Design review of an antibody Fv against a DUF493 protein

The target is a DUF493 domain-containing protein from Deltaproteobacteria.

Target sequence (residues cited without a prefix): MYNINGVIVANEKIRHLRYEPLRRRLNEIPYWPHRYLHKVIGKSGELFEKSIADLEVKFPNMKRTQFGKSRNGTYISITFELQADHVDEIISLWLASEEIEDCVKIL

Starting Fv (heavy chain H: and light chain L:, each numbered sequentially): VH: EVQLVESGGGLVQPGGSLRLSCSASGFNFSKKDMHWVRQVPGKGLVWISFTSGKRGETAYADSVRGRFIISRDNAKNTLYLEMNNLRGEDTAVYYCARGPMYFDDWGQGTLVTVSS VL: DIQLTQSPDSLAVSLGERATINCKSSQSLYEEDLDLNGLNWYQQRPGQPPRLLIHWASHRASGVPDRFSGSGFGTDFTLTITSLQAEDVAIYYCQQESDDIWTFGQGTKLEIK

Modelled complex:
């Protein structure tokens, strides 16, 4: 009774369920493509920067529109703009963003 | 879903030592900053220390620096606070809390009493 | 060091009414480049650990009812509780964060009148 694939499927289903409230709100958008703003706040450093670069590779149509640092430089924010063609693209962005190292919050 | 459970509190004499543990579940412990915050019974909250997830950073409040040692074991999902040279003013409920920046989850606390 | 002073130290409010708790910081908590104020609010019911209500002045934490709201900028911040309920009896703390410095206000005790 080997369920490695079942465990993987269950975990992916749980991750998608986390974003069902967001999906329902996004389904109310009347016009597409939609200009979606995605803000990430994290700790300044190599781990965060590599994670952000990896995210940008996965979403080549996403661009940085704002950057900021806290007073002592410990935290940074990056705002991305994604010209999204479909709700699924935005949900995929949130799912991929779960892998960002040293992330504090996604808005 | 997220659970933080402190243990290891108790009665200790001044000058003594005690080690607190905080068991974490329901999230990726190794990626989160973890904090200790204490509360003297009937009084307010006071931040004590933090340790970063993977960066190995630590910081301490002035009142405990040099006496307390924060550590974590990411393989066991456990945060520790080693308390040395305890004083009466260290009597408090000790909470572990999840950061960074703001404390979005807290344990139930463990009472440390320093009394002769 | 940043000092946080809450007012009042205690208040009593009738069920269904509005409670207002203020927090004043000795220094600005506004992070211009992040566009956030590093001021958070916690609730501590009797015999329970603290619970996050509001982060960054006005962002309601997950699971916190709409009757809780935060506002403010710079040095002056307010926690507002509308339609006060019996379970809102607690001590409320503001807390500042500034590049790995964490300080709490002295707390405000809220009771039912």

All structures and binding changes described here are computed predictions, not experimental observations.

The first mutant combines K to R at position H:54 with D to R at position L:100. H:K54 rests against target L47 and forms a salt bridge with E101, while L:D100 grazes T74. The pair is predicted to be advantageous and becomes the baseline. H:R54 keeps only the salt bridge, L:R100 finds no lasting partner, and L:E97 now packs against and hydrogen-bonds to Y75. That indirect gain may explain the result, but neither replacement can be credited alone.

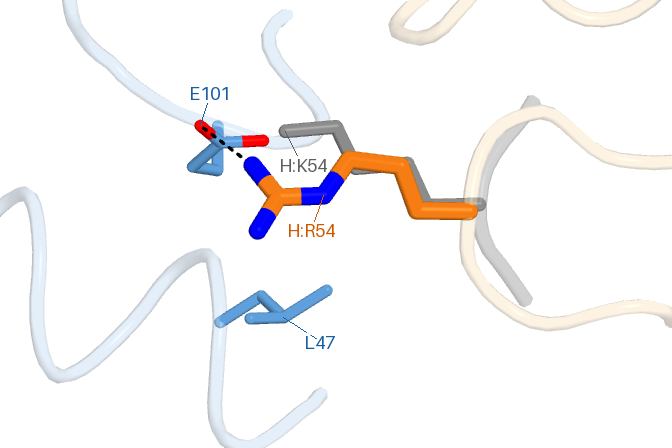
K to R at position H:54 near target L47 and E101, with the old side chain gray, the new one orange and target residues blue. These views use one predicted model apiece and draw its polar contacts as dashes; the text follows the consensus of the predictions, so the two can differ.

Next come R to H at position H:55 and D to F at position L:35. H:R55 pairs with target D102 and hydrogen-bonds to the S44 backbone, while L:D35 lightly touches K39. This mutant is a far poorer predicted binder and is dropped. It cannot be placed reliably on the target, so its contacts are unknown. Histidine, shorter and mostly neutral, may be unable to hold D102.

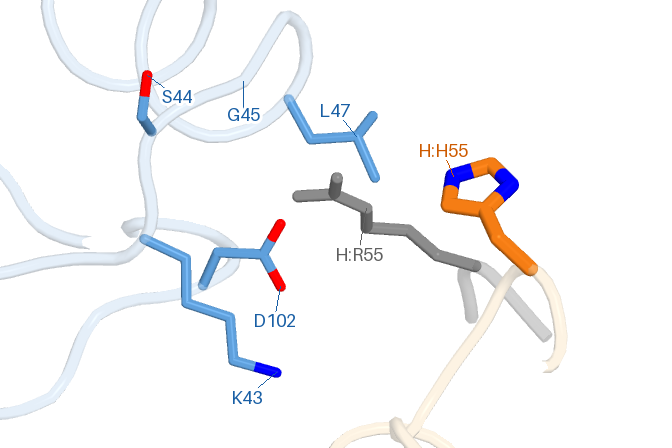
R to H at position H:55, with target K43, S44 and D102.

Another mutant has W to D at position L:56 and S to H at position L:98. L:W56 lies against target I41, V104 and K105, and L:S98 brushes N72. The replacements are predicted to weaken binding and are not kept. L:D56 gains a salt bridge to K105 but loses I41 and V104, while L:H98 remains marginal. The charge pair probably cannot repay the lost nonpolar contact.

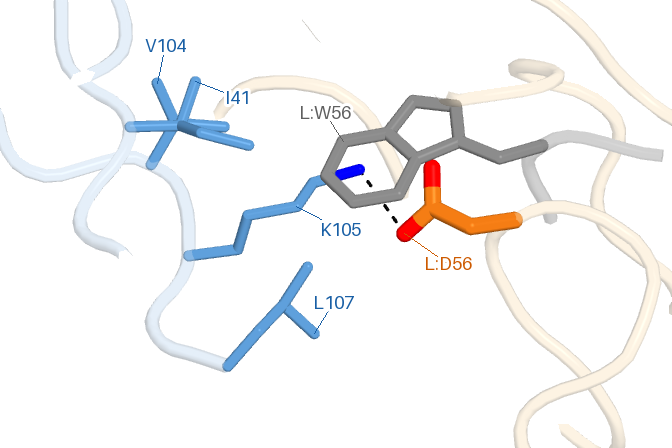
W to D at position L:56, with target I41, V104 and K105.

D to G at position L:33 removes a side chain that sits against target G68 and K69. This is predicted to be helpful and joins the baseline. The glycine only skims G68, K69 and S77, so contacts do not explain the gain. Its flexibility may let the loop settle more comfortably beside this target strand.

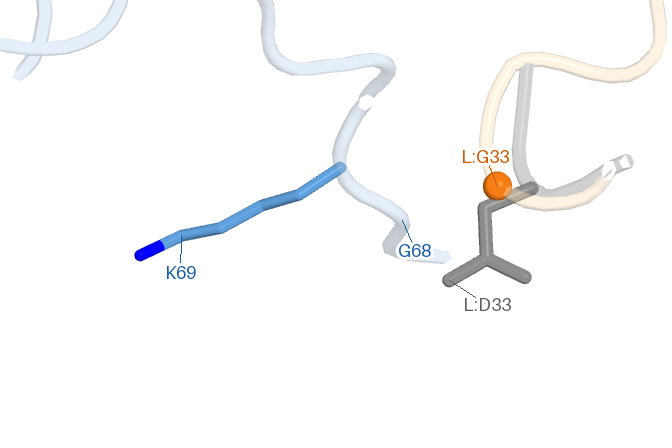
D to G at position L:33, with target G68 and K69.

D to S at position H:33 is paired with R to K at position H:55. The original residues form salt bridges with target K43 and D102, respectively, and the arginine also hydrogen-bonds to the K43 and S44 backbone. The mutant is predicted to be damaging, so the baseline stands. Neither new residue holds a steady contact. Positive charge alone seems insufficient at H:55, although the loss at H:33 may matter too.

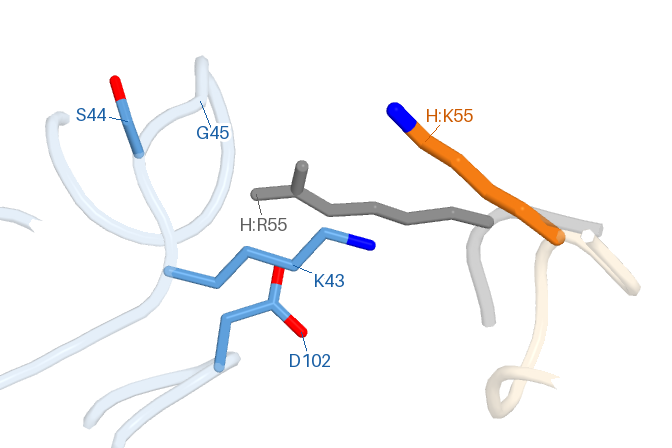
R to K at position H:55, with target K43, S44 and D102.

The next replacements are M to W at position H:101 and E to D at position L:31. H:M101 contacts target Y75 and V104. L:E31 lies along S70 and R71, engaging both the charge and the backbone of R71. Predicted binding weakens greatly, and both are discarded. H:W101 loses V104, and L:D31 keeps the backbone hydrogen bond but not the salt bridge. The ring may be too bulky, the acid too short, or both.

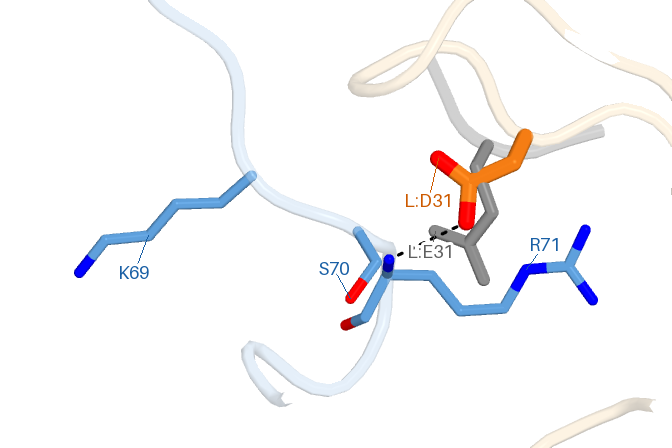
E to D at position L:31, with target S70 and R71.

R to P at position H:54 accompanies P to L at position H:100. In the baseline, H:R54 pairs with target E101 and H:P100 meets V104. The combination is predicted to be very harmful and is set aside. The Fv docks differently, with H:P54 against R24 and H:L100 by R24, R25 and E28. Losing the salt bridge and constraining the loop with proline may undermine the original arrangement.

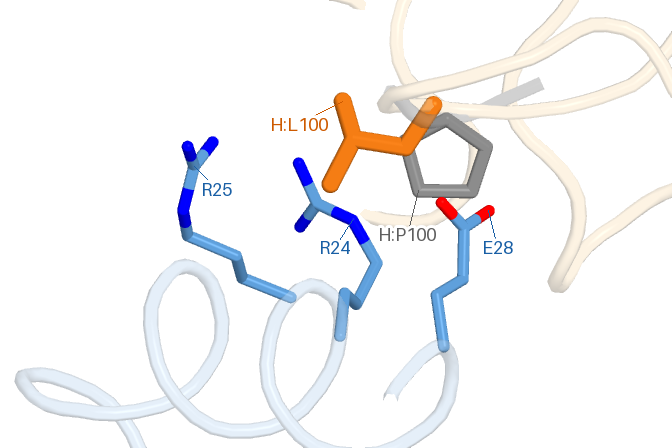
P to L at position H:100, with target R24, R25 and E28 and the old binder overlaid on the new pose.

Within the first light-chain loop, E to H at position L:31 comes with D to Y at position L:35. The former acid grips target R71, while the latter hardly reaches K39. The result is a much poorer predicted binder, which is not retained. No dependable docking arrangement emerges, so losing the R71 salt bridge is only a plausible cause.

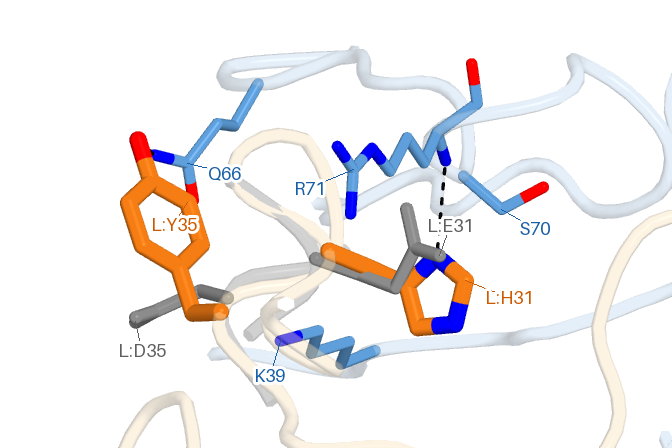
E to H at position L:31 and D to Y at position L:35, with target K39, S70 and R71.

The following mutant carries K to R at position H:31 and P to I at position H:100. H:K31 forms a salt bridge with target E101, and H:P100 touches V104. Together they are predicted to strengthen binding, and both enter the baseline. H:R31 pairs with both E99 and E101, while H:I100 fits against K43, Y75, D102 and V104. Broader packing and added charge pairing could each contribute.

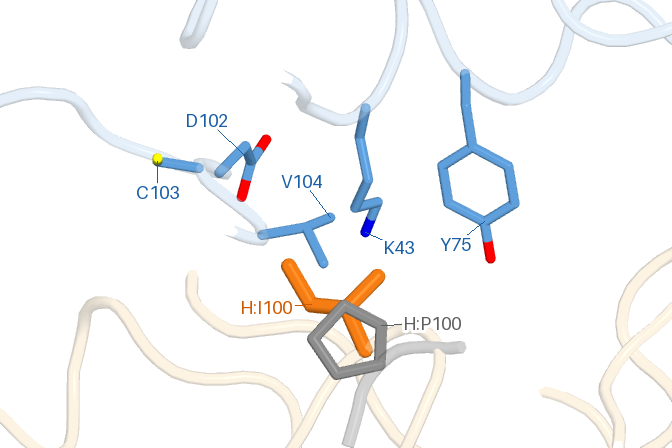
P to I at position H:100, with target K43, Y75, D102 and V104.

F to Q at position H:27 is tested with H to S at framework position L:55. H:F27 has no stable target contact, and L:H55 leans on K105. This mutant is a better predicted binder and becomes the baseline. H:Q27 stays unengaged, whereas L:S55 hydrogen-bonds to K105. Elsewhere, H:Y102 gains a hydrogen bond to the V104 backbone and L:L36 reaches I41, though H:R31 loses E99 and H:D33 loses its K43 salt bridge. The smaller serine may allow a closer fit, but its effect is not isolated.

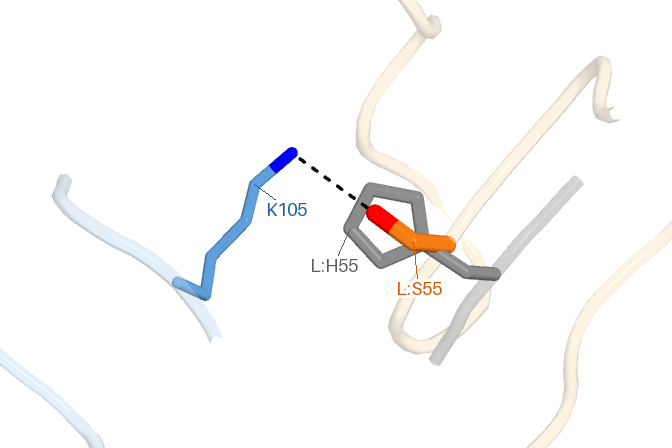
H to S at position L:55, with target K105.

Y to V at position H:102 and D to Q at position L:35 alter the tyrosine bonded to the target V104 backbone and the acid grazing K39. They are predicted to be harmful and are left out. H:V102 makes no lasting contact, and L:Q35 still only grazes K39. The missing hydrogen bond is a likely cause, perhaps compounded by L:R100 approaching the similarly charged K43.

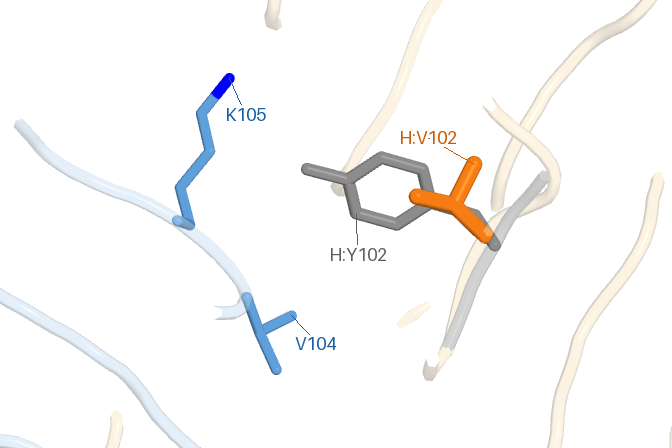
Y to V at position H:102, with target V104 and K105.

L to Y at position L:29 changes a residue in faint contact with target R71. The replacement is predicted to be damaging, so leucine stays. Tyrosine touches R71 just as faintly, leaving the result unexplained by contacts.

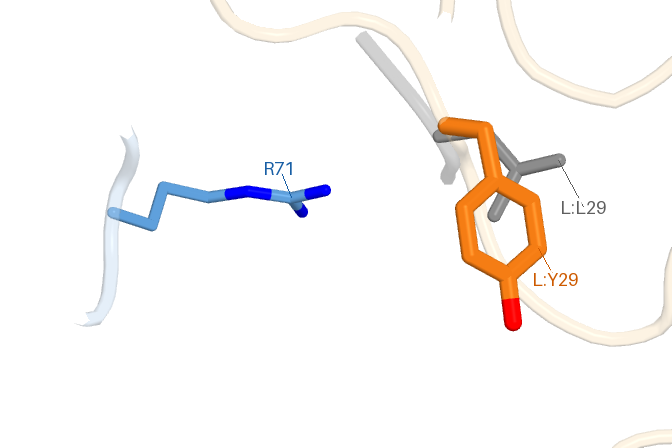
L to Y at position L:29, with target R71.

R to Y at position H:31 is combined with Y to L at position H:102. The old residues supply a salt bridge to target E101 and a hydrogen bond to the V104 backbone. This is a poorer predicted binder, and the baseline holds. H:Y31 lies across E99, I100 and E101 and bonds backbone to backbone with D102, while H:L102 has no steady partner. The new contacts apparently do not offset the lost ones.

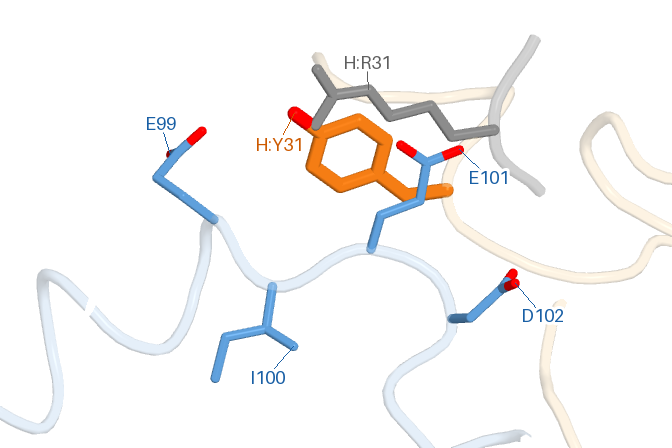
R to Y at position H:31, with target E99, I100, E101 and D102.

Another pairing is R to Y at position H:54 with G to I at position L:33. H:R54 contacts target L47 and E101, and L:G33 skims G68, K69 and S77. The mutant is predicted to weaken binding sharply and is dropped. The Fv relocates, placing H:Y54 by L17, E20, P21 and R24, and L:I33 by R35, Y36 and L37. Lost charge pairing or crowding at the former glycine could disfavor the original site.

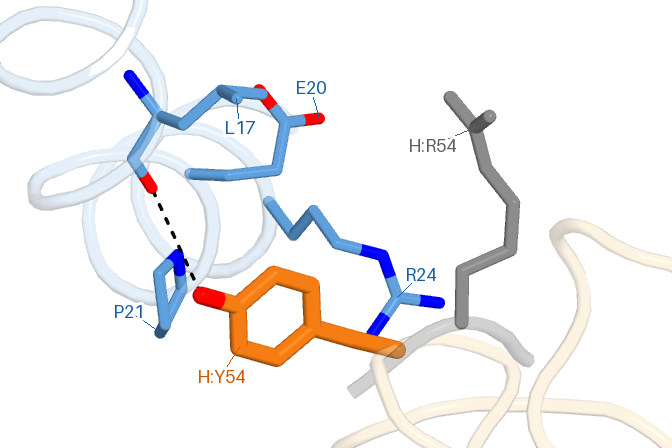
R to Y at position H:54, with target L17, E20, P21 and R24 and the old binder overlaid on the new pose.

R to K at position H:31 restores the starting residue where arginine packs against and pairs with target E101. It is predicted to be tolerated, with essentially no change, and the baseline keeps arginine. Lysine still touches E101 but forms no salt bridge. This suggests that the bridge is dispensable and that H:I100 drove the earlier joint gain, although the baseline has since changed.

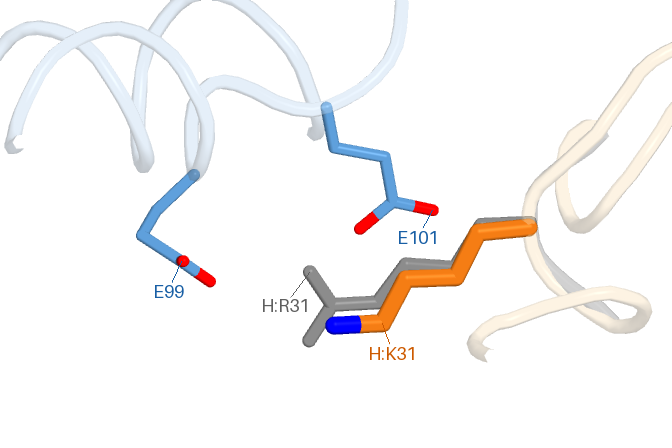
R to K at position H:31, with target E99 and E101.

The best design overall carries H:Q27, H:R31, H:R54, H:I100, L:G33, L:S55 and L:R100, and is a far better predicted binder than the starting Fv, with a confidently modelled interface.

Final sequence: VH: EVQLVESGGGLVQPGGSLRLSCSASGQNFSRKDMHWVRQVPGKGLVWISFTSGRRGETAYADSVRGRFIISRDNAKNTLYLEMNNLRGEDTAVYYCARGIMYFDDWGQGTLVTVSS VL: DIQLTQSPDSLAVSLGERATINCKSSQSLYEEGLDLNGLNWYQQRPGQPPRLLISWASHRASGVPDRFSGSGFGTDFTLTITSLQAEDVAIYYCQQESDRIWTFGQGTKLEIK

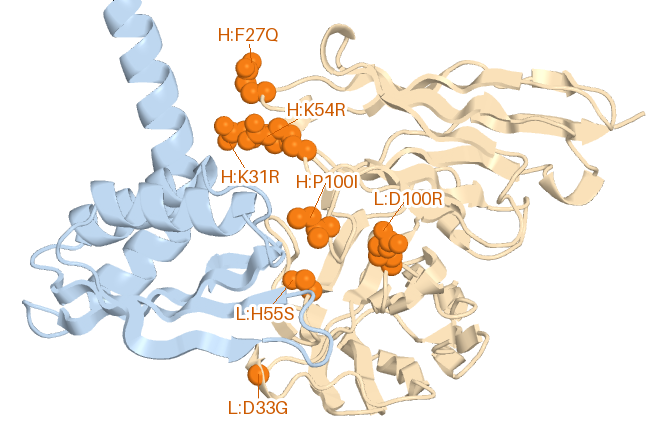
The final complex, with the target pale blue, the binder pale orange and side chains that differ from the start as orange spheres.

The predictions favor long, complementary charged side chains around a nonpolar center. Arginines at H:54 and H:55 meet target E101 and D102, while glutamates at L:31 and H:57 meet R71 and K43. The center calls for hydrophobic side chains: H:I100 and L:W56 against V104, H:M101 and L:L34 against Y75, and L:L36 against I41. Glycine is favored at L:33, and hydrogen bonds come from serine at L:55 and tyrosine at H:102. Either arginine or lysine serves at H:31.

The predictions argue against shortening or neutralizing H:R55 or L:E31, putting proline or tyrosine at H:54, trading L:W56 for an acid, making H:102 aliphatic, or placing tyrosine at L:29. Only the warning at L:29 rests on a single replacement, so the others are inferences from paired changes.